Scientist: The target is Activator of Hsp90 ATPase homolog 1-like protein, from Bacteroidota.

Target sequence: MKTLQFTKEIKAPIKKVWDVLWNENTYSKWTSAFNPEGESTMQSDWQVGGKTLFVDNKGNGMVSTIKTKNDPYEIVFEHLGEIMDGKEDTTSEKVKAWAGSLEEYHLSENNGITTLKASVQIGEEWGDMMTNGFTVGLETVRKLSEQ

Starting minibinder sequence: SLIEELREEIKRELAEALKIAKKVAKKEDEEGSNEETAQILFDAFQRYRKYKNKAEEYLGGRIEEDEELKNLLKESFDTFYDHMPHPLFWFFMR

Folding the sequences together gives this model.
């Protein structure tokens, strides 16, 4: 497992960038970099220690929790397992290989420019694919934030 | 008809992506995963998703009427799910 980090400078207020990241409409746009024709959603109680689901239109996907949340500066997701056909799995050996992996977003603002730092933990052999997805996705965040 | 041509294209593309995935998965089972085999598997996965999404969008319920297409879709999902063991699979199914 390694941590990949991405930095984007965005000529927009920090609150605008935060809204683009997490607003239902814009979230689906920038995350389409990972599945262009997909209909993914995030279903979250938005509570630290609560439940967050990253699921497709069939309700299948990742079961996660929010480890840290300090609006509009940071949010850290911890991925715990998967949900498939209505059944959560956070304990099997397949899931244990990656459970506890973090997905982090940290923002700061200076002179009208927001610096967005995203990071994700992934197996080393998959780093390029994740890099490509985040590169396209964060460019979409920049474009939506600066319009 | 245009629908029949699209269905045959989708089946051809899904079959080719699955063939590549099975070959790479077998190599990874024998020799371990590396950056090259991971990239080949991911490229096949993206091809699978493109044509899976086309099938769902344009064929809809006709998928259930085509046993070959149903089997291709199921076998493809199982193959990629089994050989993409990180949160990567779910990141890219988002």

All structures and changes in binding discussed here are computed, not measured.

The first mutant is p.Glu57Asp, in the binder's helix 2, where the glutamate has no lasting contact with the target. What happens?

Colleague: Predicted binding is about the same, so the starting design remains our template, the best design so far. Aspartate only grazes target Glu37. Shortening an acid that hardly reaches the target probably changes little.

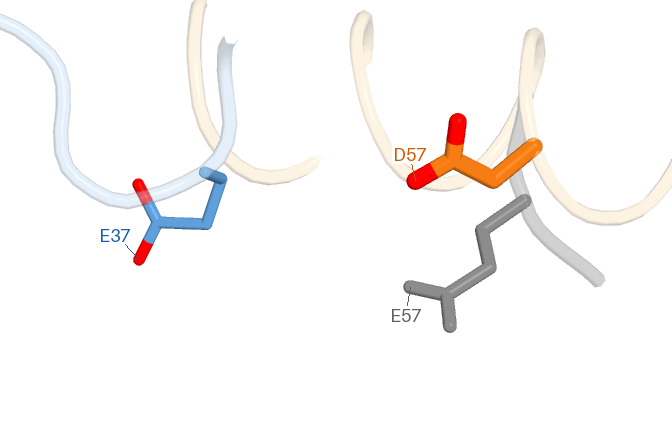
The p.Glu57Asp swap near target Glu37, with the old side chain gray, the new one orange and target residues blue. Dashes in these pictures mark polar contacts in a single prediction; the discussion ignores those that don't recur across predictions.

Scientist: What about p.Phe91Thr in helix 5? The phenylalanine lies against target Met62, Glu103, Val120, Met130 and Phe134.

Colleague: Predicted affinity increases, and this mutant becomes the template. Threonine rests against target Phe34 and Met130. Binder Arg94 trades its salt bridge with target Glu103 for a hydrogen bond to target Ser40, and binder Asn53 gains a hydrogen bond to target Glu37, although binder Lys52 approaches the like-charged target Lys58. The smaller side chain may let this part of the binder settle differently.

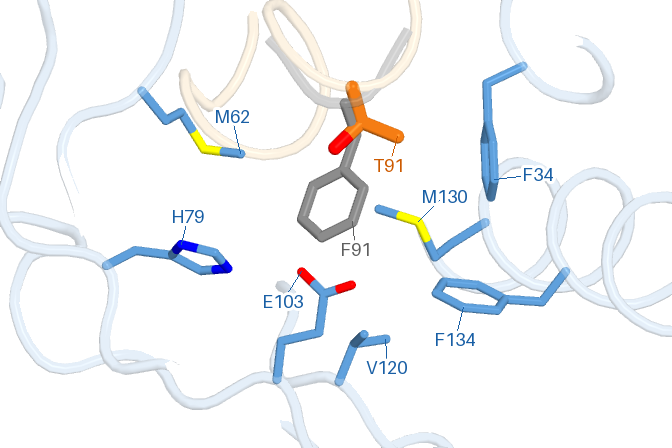
The p.Phe91Thr swap among target Phe34, Met62, Glu103, Val120, Met130 and Phe134.

Scientist: Next door, binder Phe92 touches target Phe34 and Met129. How does p.Phe92Ile fare?

Colleague: It is strongly disfavored by the calculation, so the template keeps Phe92. Isoleucine makes a backbone hydrogen bond to target Asn35 but loses the ring's packing. Binder Gln39 also leaves target Met129, and binder Arg49 loses its hydrogen bond to the backbone of target Phe34. A flat aromatic ring probably fits here in a way that a shorter, branched chain cannot.

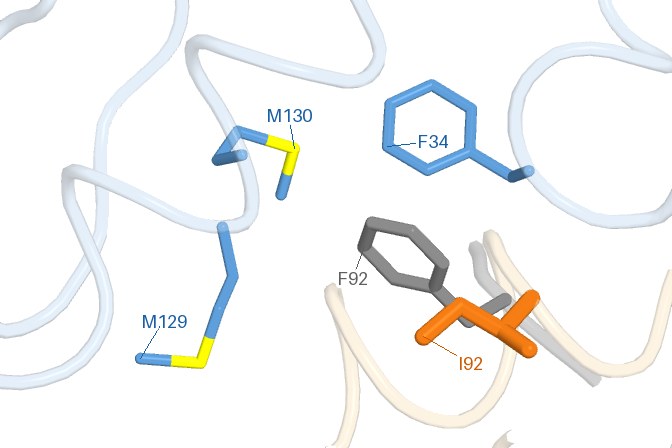
The p.Phe92Ile swap with target Phe34, Met129 and Met130.

Scientist: In helix 2, binder Glu35 sits against target Glu125. What does p.Glu35Phe do?

Colleague: It is predicted to be harmless, with no real gain, and the template stays. The ring touches target Glu124 and Glu125, while binder Asn53 loses its hydrogen bond to target Glu37. An acidic surface presumably offers little reward for a hydrophobic ring.

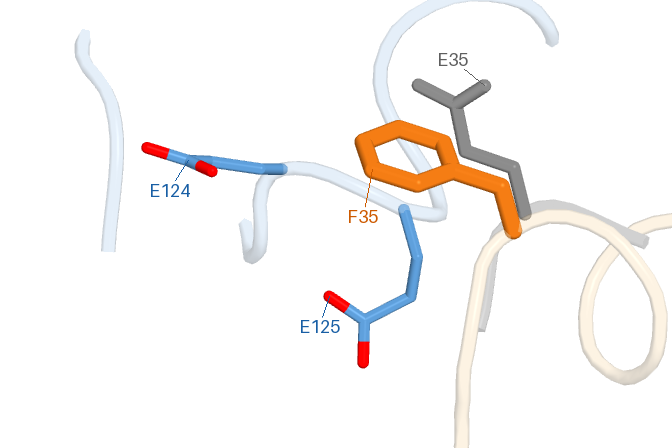
The p.Glu35Phe swap beside target Glu124 and Glu125.

Scientist: And p.Asn34Lys, in the loop just before that helix? The asparagine only brushes target Glu125.

Colleague: The calculation has no clear preference, so Asn34 stays. Lysine likewise just skims target Glu125 and forms no salt bridge. An opposite charge probably needs better placement to count.

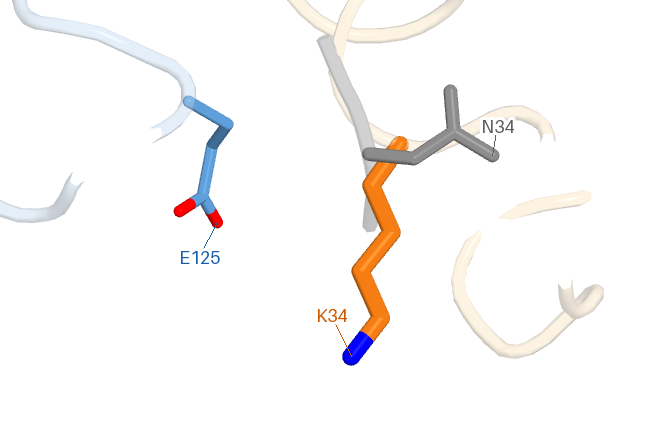
The p.Asn34Lys swap near target Glu125.

Scientist: Binder Asp82, in helix 4, forms a salt bridge with target Lys94. What comes of p.Asp82Leu?

Colleague: Predicted affinity hardly moves, and the template is unchanged. Leucine makes only glancing contact with target Lys94, while the backbone of binder Tyr81 gains a hydrogen bond to that lysine. Either the salt bridge contributes little or the new bond makes up for it.

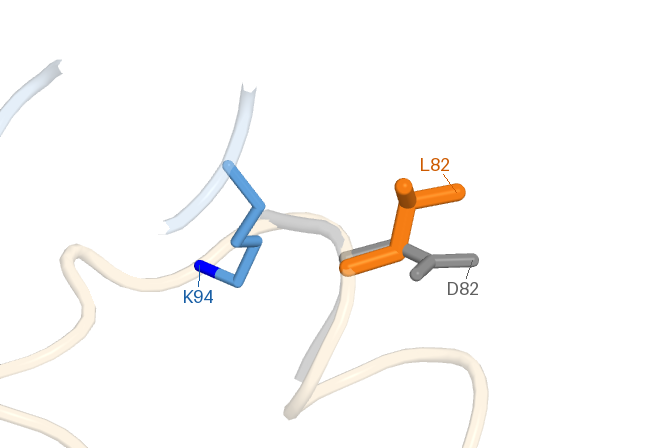
The p.Asp82Leu swap beside target Lys94.

Scientist: Back in helix 5, binder Thr91 contacts target Phe34 and Met130. How does p.Thr91Ile compare?

Colleague: It underperforms in silico, so Thr91 is kept. Isoleucine touches the same residues, but hydrogen bonds disappear between binder Asn53 and target Glu37 and between binder His86 and target Glu82. Binder Glu35 also moves near the like-charged target Asp128. The local contacts do not explain the loss, which may reflect a shift in how the binder sits.

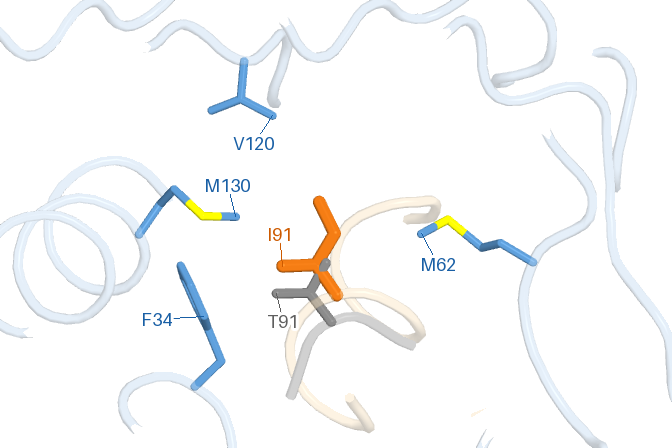
The p.Thr91Ile swap among target Phe34, Met62, Val120 and Met130.

Scientist: Now take p.Asp82Glu + p.Trp90Tyr. Binder Asp82 pairs with target Lys94. Binder Trp90, in helix 5, lies across target Asn60, Gly61, Met62, Glu82 and Met84, hydrogen bonding to that glutamate. What is the result?

Colleague: Predicted binding is much weaker, and neither swap is kept. The new glutamate scarcely reaches target Lys94. Tyrosine retains the hydrogen bond and most of the packing but loses target Asn60, and binder Phe92 comes away from target Met129. These modest changes do not readily explain so large a drop, and neither swap can be blamed alone.

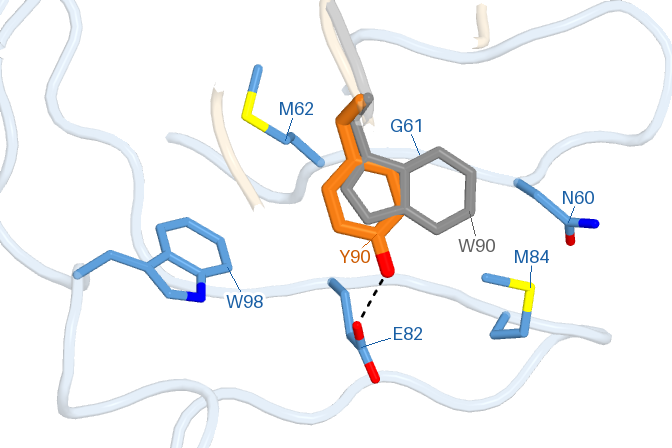
The p.Trp90Tyr swap with target Asn60, Gly61, Met62, Glu82, Met84 and Trp98.

Scientist: Binder His86, in helix 5, hydrogen bonds to target Glu82 and leans on target Lys94 and Trp98. What happens with p.His86Gly?

Colleague: This mutant is favored by the calculation and becomes the template. Glycine makes only faint contact with target Met62, Lys94 and Trp98. However, the backbones of binder Tyr81 and Met84 now hydrogen bond to target Lys94, and binder Met84 meets target Trp126 as binder Leu41 leaves it. Removing the side chain may let the neighboring backbone fit more closely.

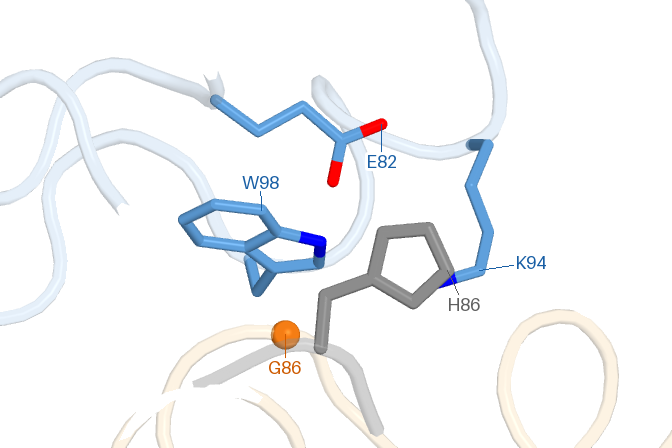
The p.His86Gly swap near target Glu82, Lys94 and Trp98.

Scientist: How about p.Glu35Lys + p.Tyr81His? Binder Glu35 touches target Glu125. Binder Tyr81, in helix 4, contacts target Glu82, Met84 and Lys94, with hydrogen bonds to the glutamate and, through its backbone, the lysine.

Colleague: The pair outperforms the template in silico, and both swaps are carried forward. Lysine forms a salt bridge with target Asp128. Histidine preserves the hydrogen bonds but gives up target Met84. Binder Pro87 also gains contact with target His79, and binder Leu88 with target Ile122. A positive charge facing an acidic patch is a plausible reason, though the swaps' contributions cannot be separated.

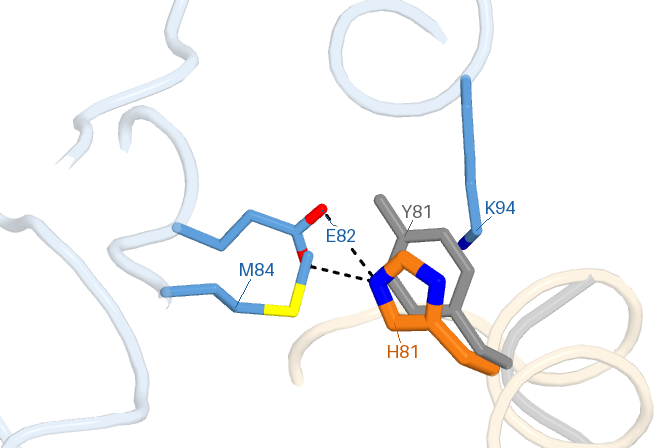
The p.Tyr81His swap with target Glu82, Met84 and Lys94.

Scientist: Consider p.Gln46Met + p.Leu88Val. Binder Gln46, in helix 2, has no stable target partner, while binder Leu88, in helix 5, nestles against target Ile122, Trp126 and Met130. What changes?

Colleague: Predicted binding stays level, so the template stands. Methionine finds no partner either. Valine keeps target Ile122 and Trp126 but loses Met130, which binder Phe92 picks up, and binder Phe42 gains target Trp126. Neighbors seem able to compensate for a smaller hydrophobic side chain.

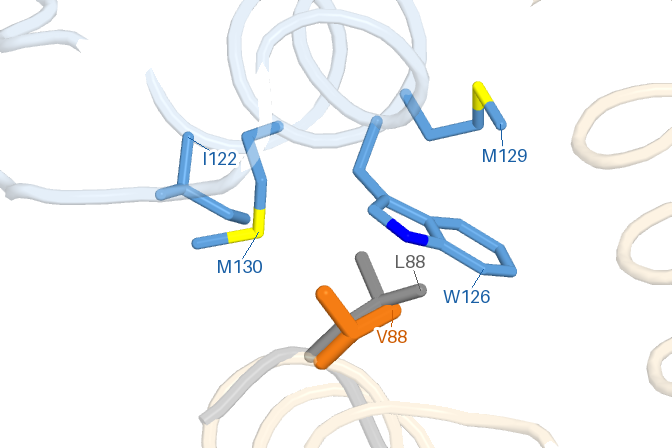
The p.Leu88Val swap among target Ile122, Trp126, Met129 and Met130.

Scientist: Binder Glu56, in helix 2, makes a salt bridge with target Lys58. What does p.Glu56Leu give?

Colleague: It is neutral in the calculation and is not adopted. Leucine has no persistent target contact, while binder Arg49 and the backbone of binder Phe92 gain hydrogen bonds to target Asn35. The salt bridge may be worth little, as is common where water competes for the charges.

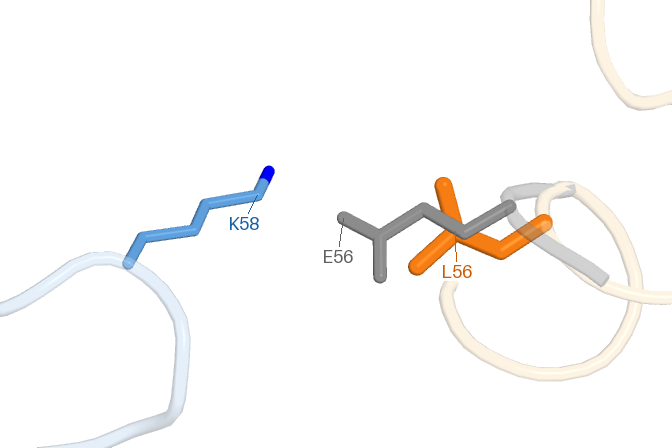
The p.Glu56Leu swap near target Lys58.

Scientist: What of p.His81Arg + p.Thr91Phe? Binder His81 hydrogen bonds to target Glu82 and Lys94, and in this template binder Thr91 rests on target Phe34.

Colleague: Predicted affinity is about unchanged, and the template holds. Arginine forms a salt bridge with target Glu82 and touches target Met84, but sits near the positive target Lys94. Phenylalanine contacts target Phe34, Glu103, Met130 and Phe134. Since threonine is favored over phenylalanine in the starting design, arginine may offset a cost here, or the intervening swaps may have changed what position 91 prefers.

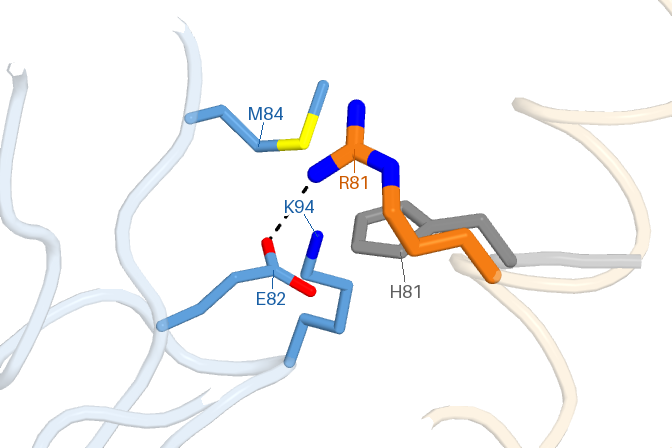
The p.His81Arg swap beside target Glu82, Met84 and Lys94.

Scientist: Returning to binder Glu56 and its salt bridge with target Lys58, how does p.Glu56Tyr do?

Colleague: It roughly ties with the template in silico, so Glu56 remains. Tyrosine makes no sustained target contact. Elsewhere, the backbone of binder Phe92 bonds to target Asn35, and binder Arg94 settles against target Ser40. As with leucine, the salt bridge appears dispensable.

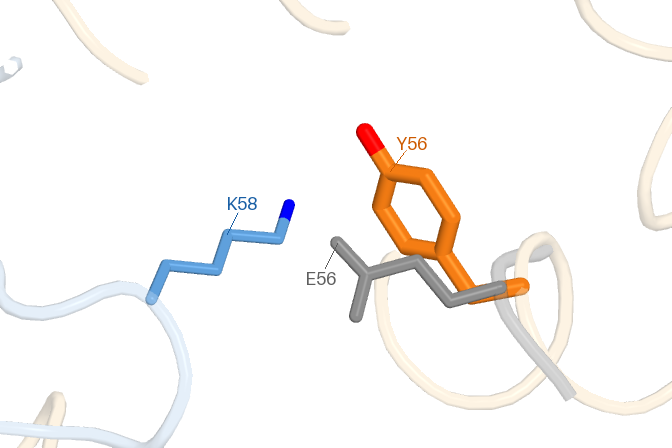
The p.Glu56Tyr swap near target Lys58.

Scientist: And p.Gln39Ile + p.Trp90Asp? Binder Gln39, in helix 2, touches target Met129, and binder Trp90 spans target Asn60, Gly61, Met62, Glu82 and Met84.

Colleague: Together they are predicted to be harmless, though neither enters the template. Isoleucine still touches target Met129. Aspartate keeps target Gly61, Met62 and Glu82, but loses the hydrogen bond to that glutamate and puts a like charge beside it. The contacts do not explain this tolerance. It does caution against treating the earlier tyrosine pair as proof that tryptophan is essential.

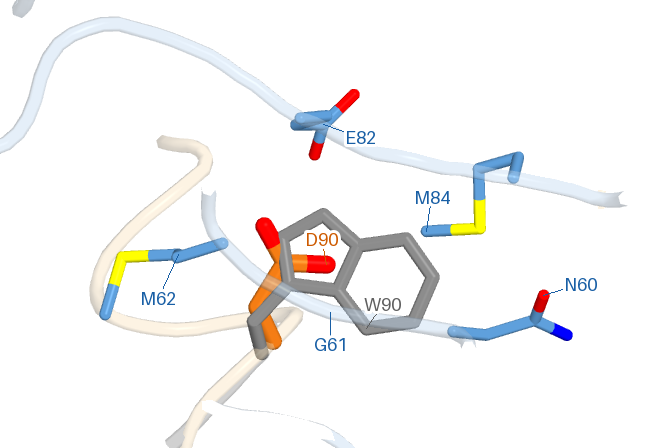
The p.Trp90Asp swap with target Asn60, Gly61, Met62, Glu82 and Met84.

Scientist: Binder Phe92 lies against target Phe34 and Met129. What follows from p.Phe92Tyr?

Colleague: Predicted binding is similar, and the template keeps phenylalanine. Tyrosine stays on target Phe34, hydrogen bonds to the backbone of target Met129, and uses its own backbone to bond with target Asn35. Set beside the isoleucine result, this suggests that the aromatic ring is what matters.

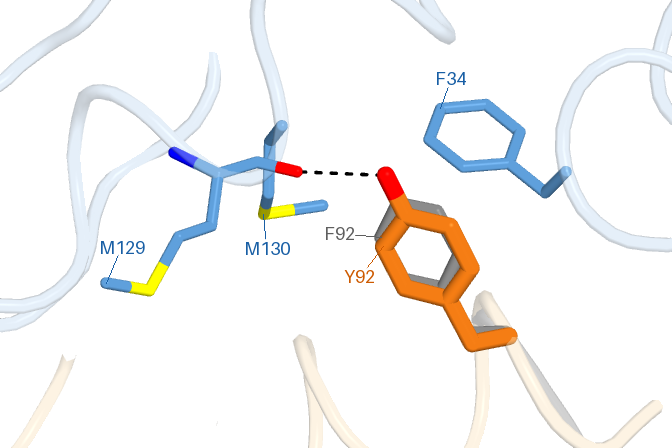
The p.Phe92Tyr swap among target Phe34, Met129 and Met130.

Scientist: How does p.His81Phe turn out? The histidine touches target Glu82 and Lys94, bonding to the first through its side chain and the second through its backbone.

Colleague: The calculation favors neither, so His81 stays. Phenylalanine loses the hydrogen bond to target Glu82 but keeps the packing and the backbone bond, and adds target Met84. Extra nonpolar contact may balance the lost polar one.

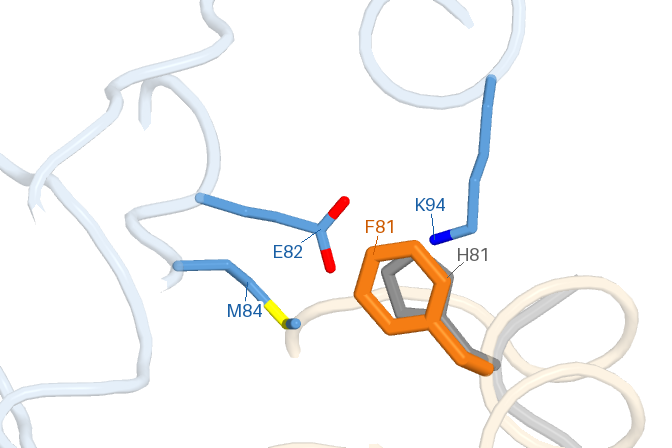
The p.His81Phe swap with target Glu82, Met84 and Lys94.

Scientist: What about p.Pro85Tyr + p.Pro87Asn? Binder Pro85, in the loop before helix 5, contacts target Ile122 and Trp126. Binder Pro87, within that helix, contacts target Met62, His79 and Trp98.

Colleague: Predicted affinity decreases sharply, and the template retains both prolines. The mutant cannot be placed reliably on the target, so its contacts are unknown. The prolines may supply both hydrophobic packing and a rigid entry into helix 5, but the pair does not reveal which matters more.

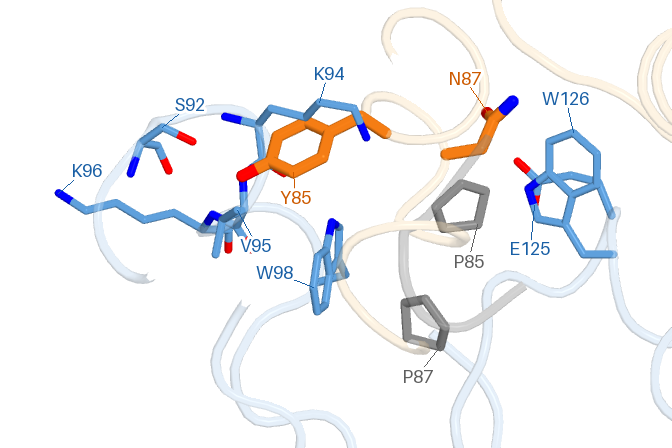
The p.Pro85Tyr + p.Pro87Asn mutant laid onto the template's pose, with target residues including Lys94, Trp98, Glu125 and Trp126.

Scientist: Which design is best overall?

Colleague: The one carrying p.Glu35Lys + p.Tyr81His + p.His86Gly + p.Phe91Thr. Its predicted binding is much stronger than the starting design's, and its interface is modelled with confidence.

Final sequence: SLIEELREEIKRELAEALKIAKKVAKKEDEEGSNKETAQILFDAFQRYRKYKNKAEEYLGGRIEEDEELKNLLKESFDTFHDHMPGPLFWTFMR

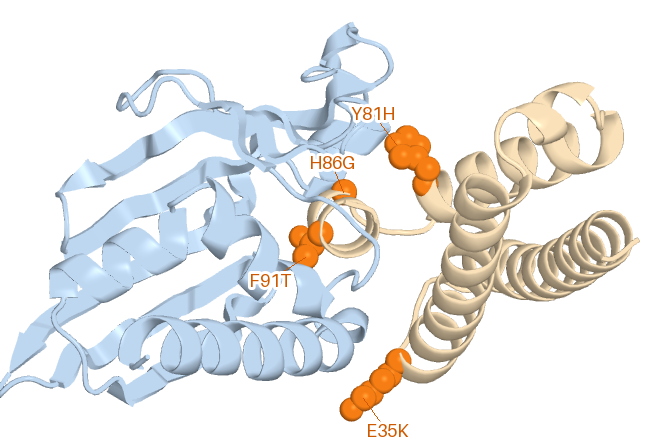
The whole final complex, with the target pale blue, the binder pale orange and side chains that differ from the start as orange spheres.

Scientist: So what does this target want from a binder?

Colleague: The predictions favor an interface centered on helix 5 and the loop before it. Binder Pro85, Pro87 and a hydrophobic residue at 88 cover target Met62, Trp98, Ile122 and Trp126, while an aromatic ring at binder position 92 meets target Phe34. Bigger is not always better: glycine is favored over histidine at binder position 86, and threonine at 91 over isoleucine and, at least in the starting design, phenylalanine.

Around that center, binder Lys35 and His81 are favored as a pair, facing target Asp128 and Glu82, though position 81 also accepts phenylalanine. Binder Arg49, Asn53 and Arg94 add hydrogen bonds in the model, but no swap tests them. The swaps at binder positions 34, 56 and 57 make little difference.

The predictions argue against isoleucine at binder position 91 or 92, against replacing both prolines together, and against combining glutamate at 82 with tyrosine at 90.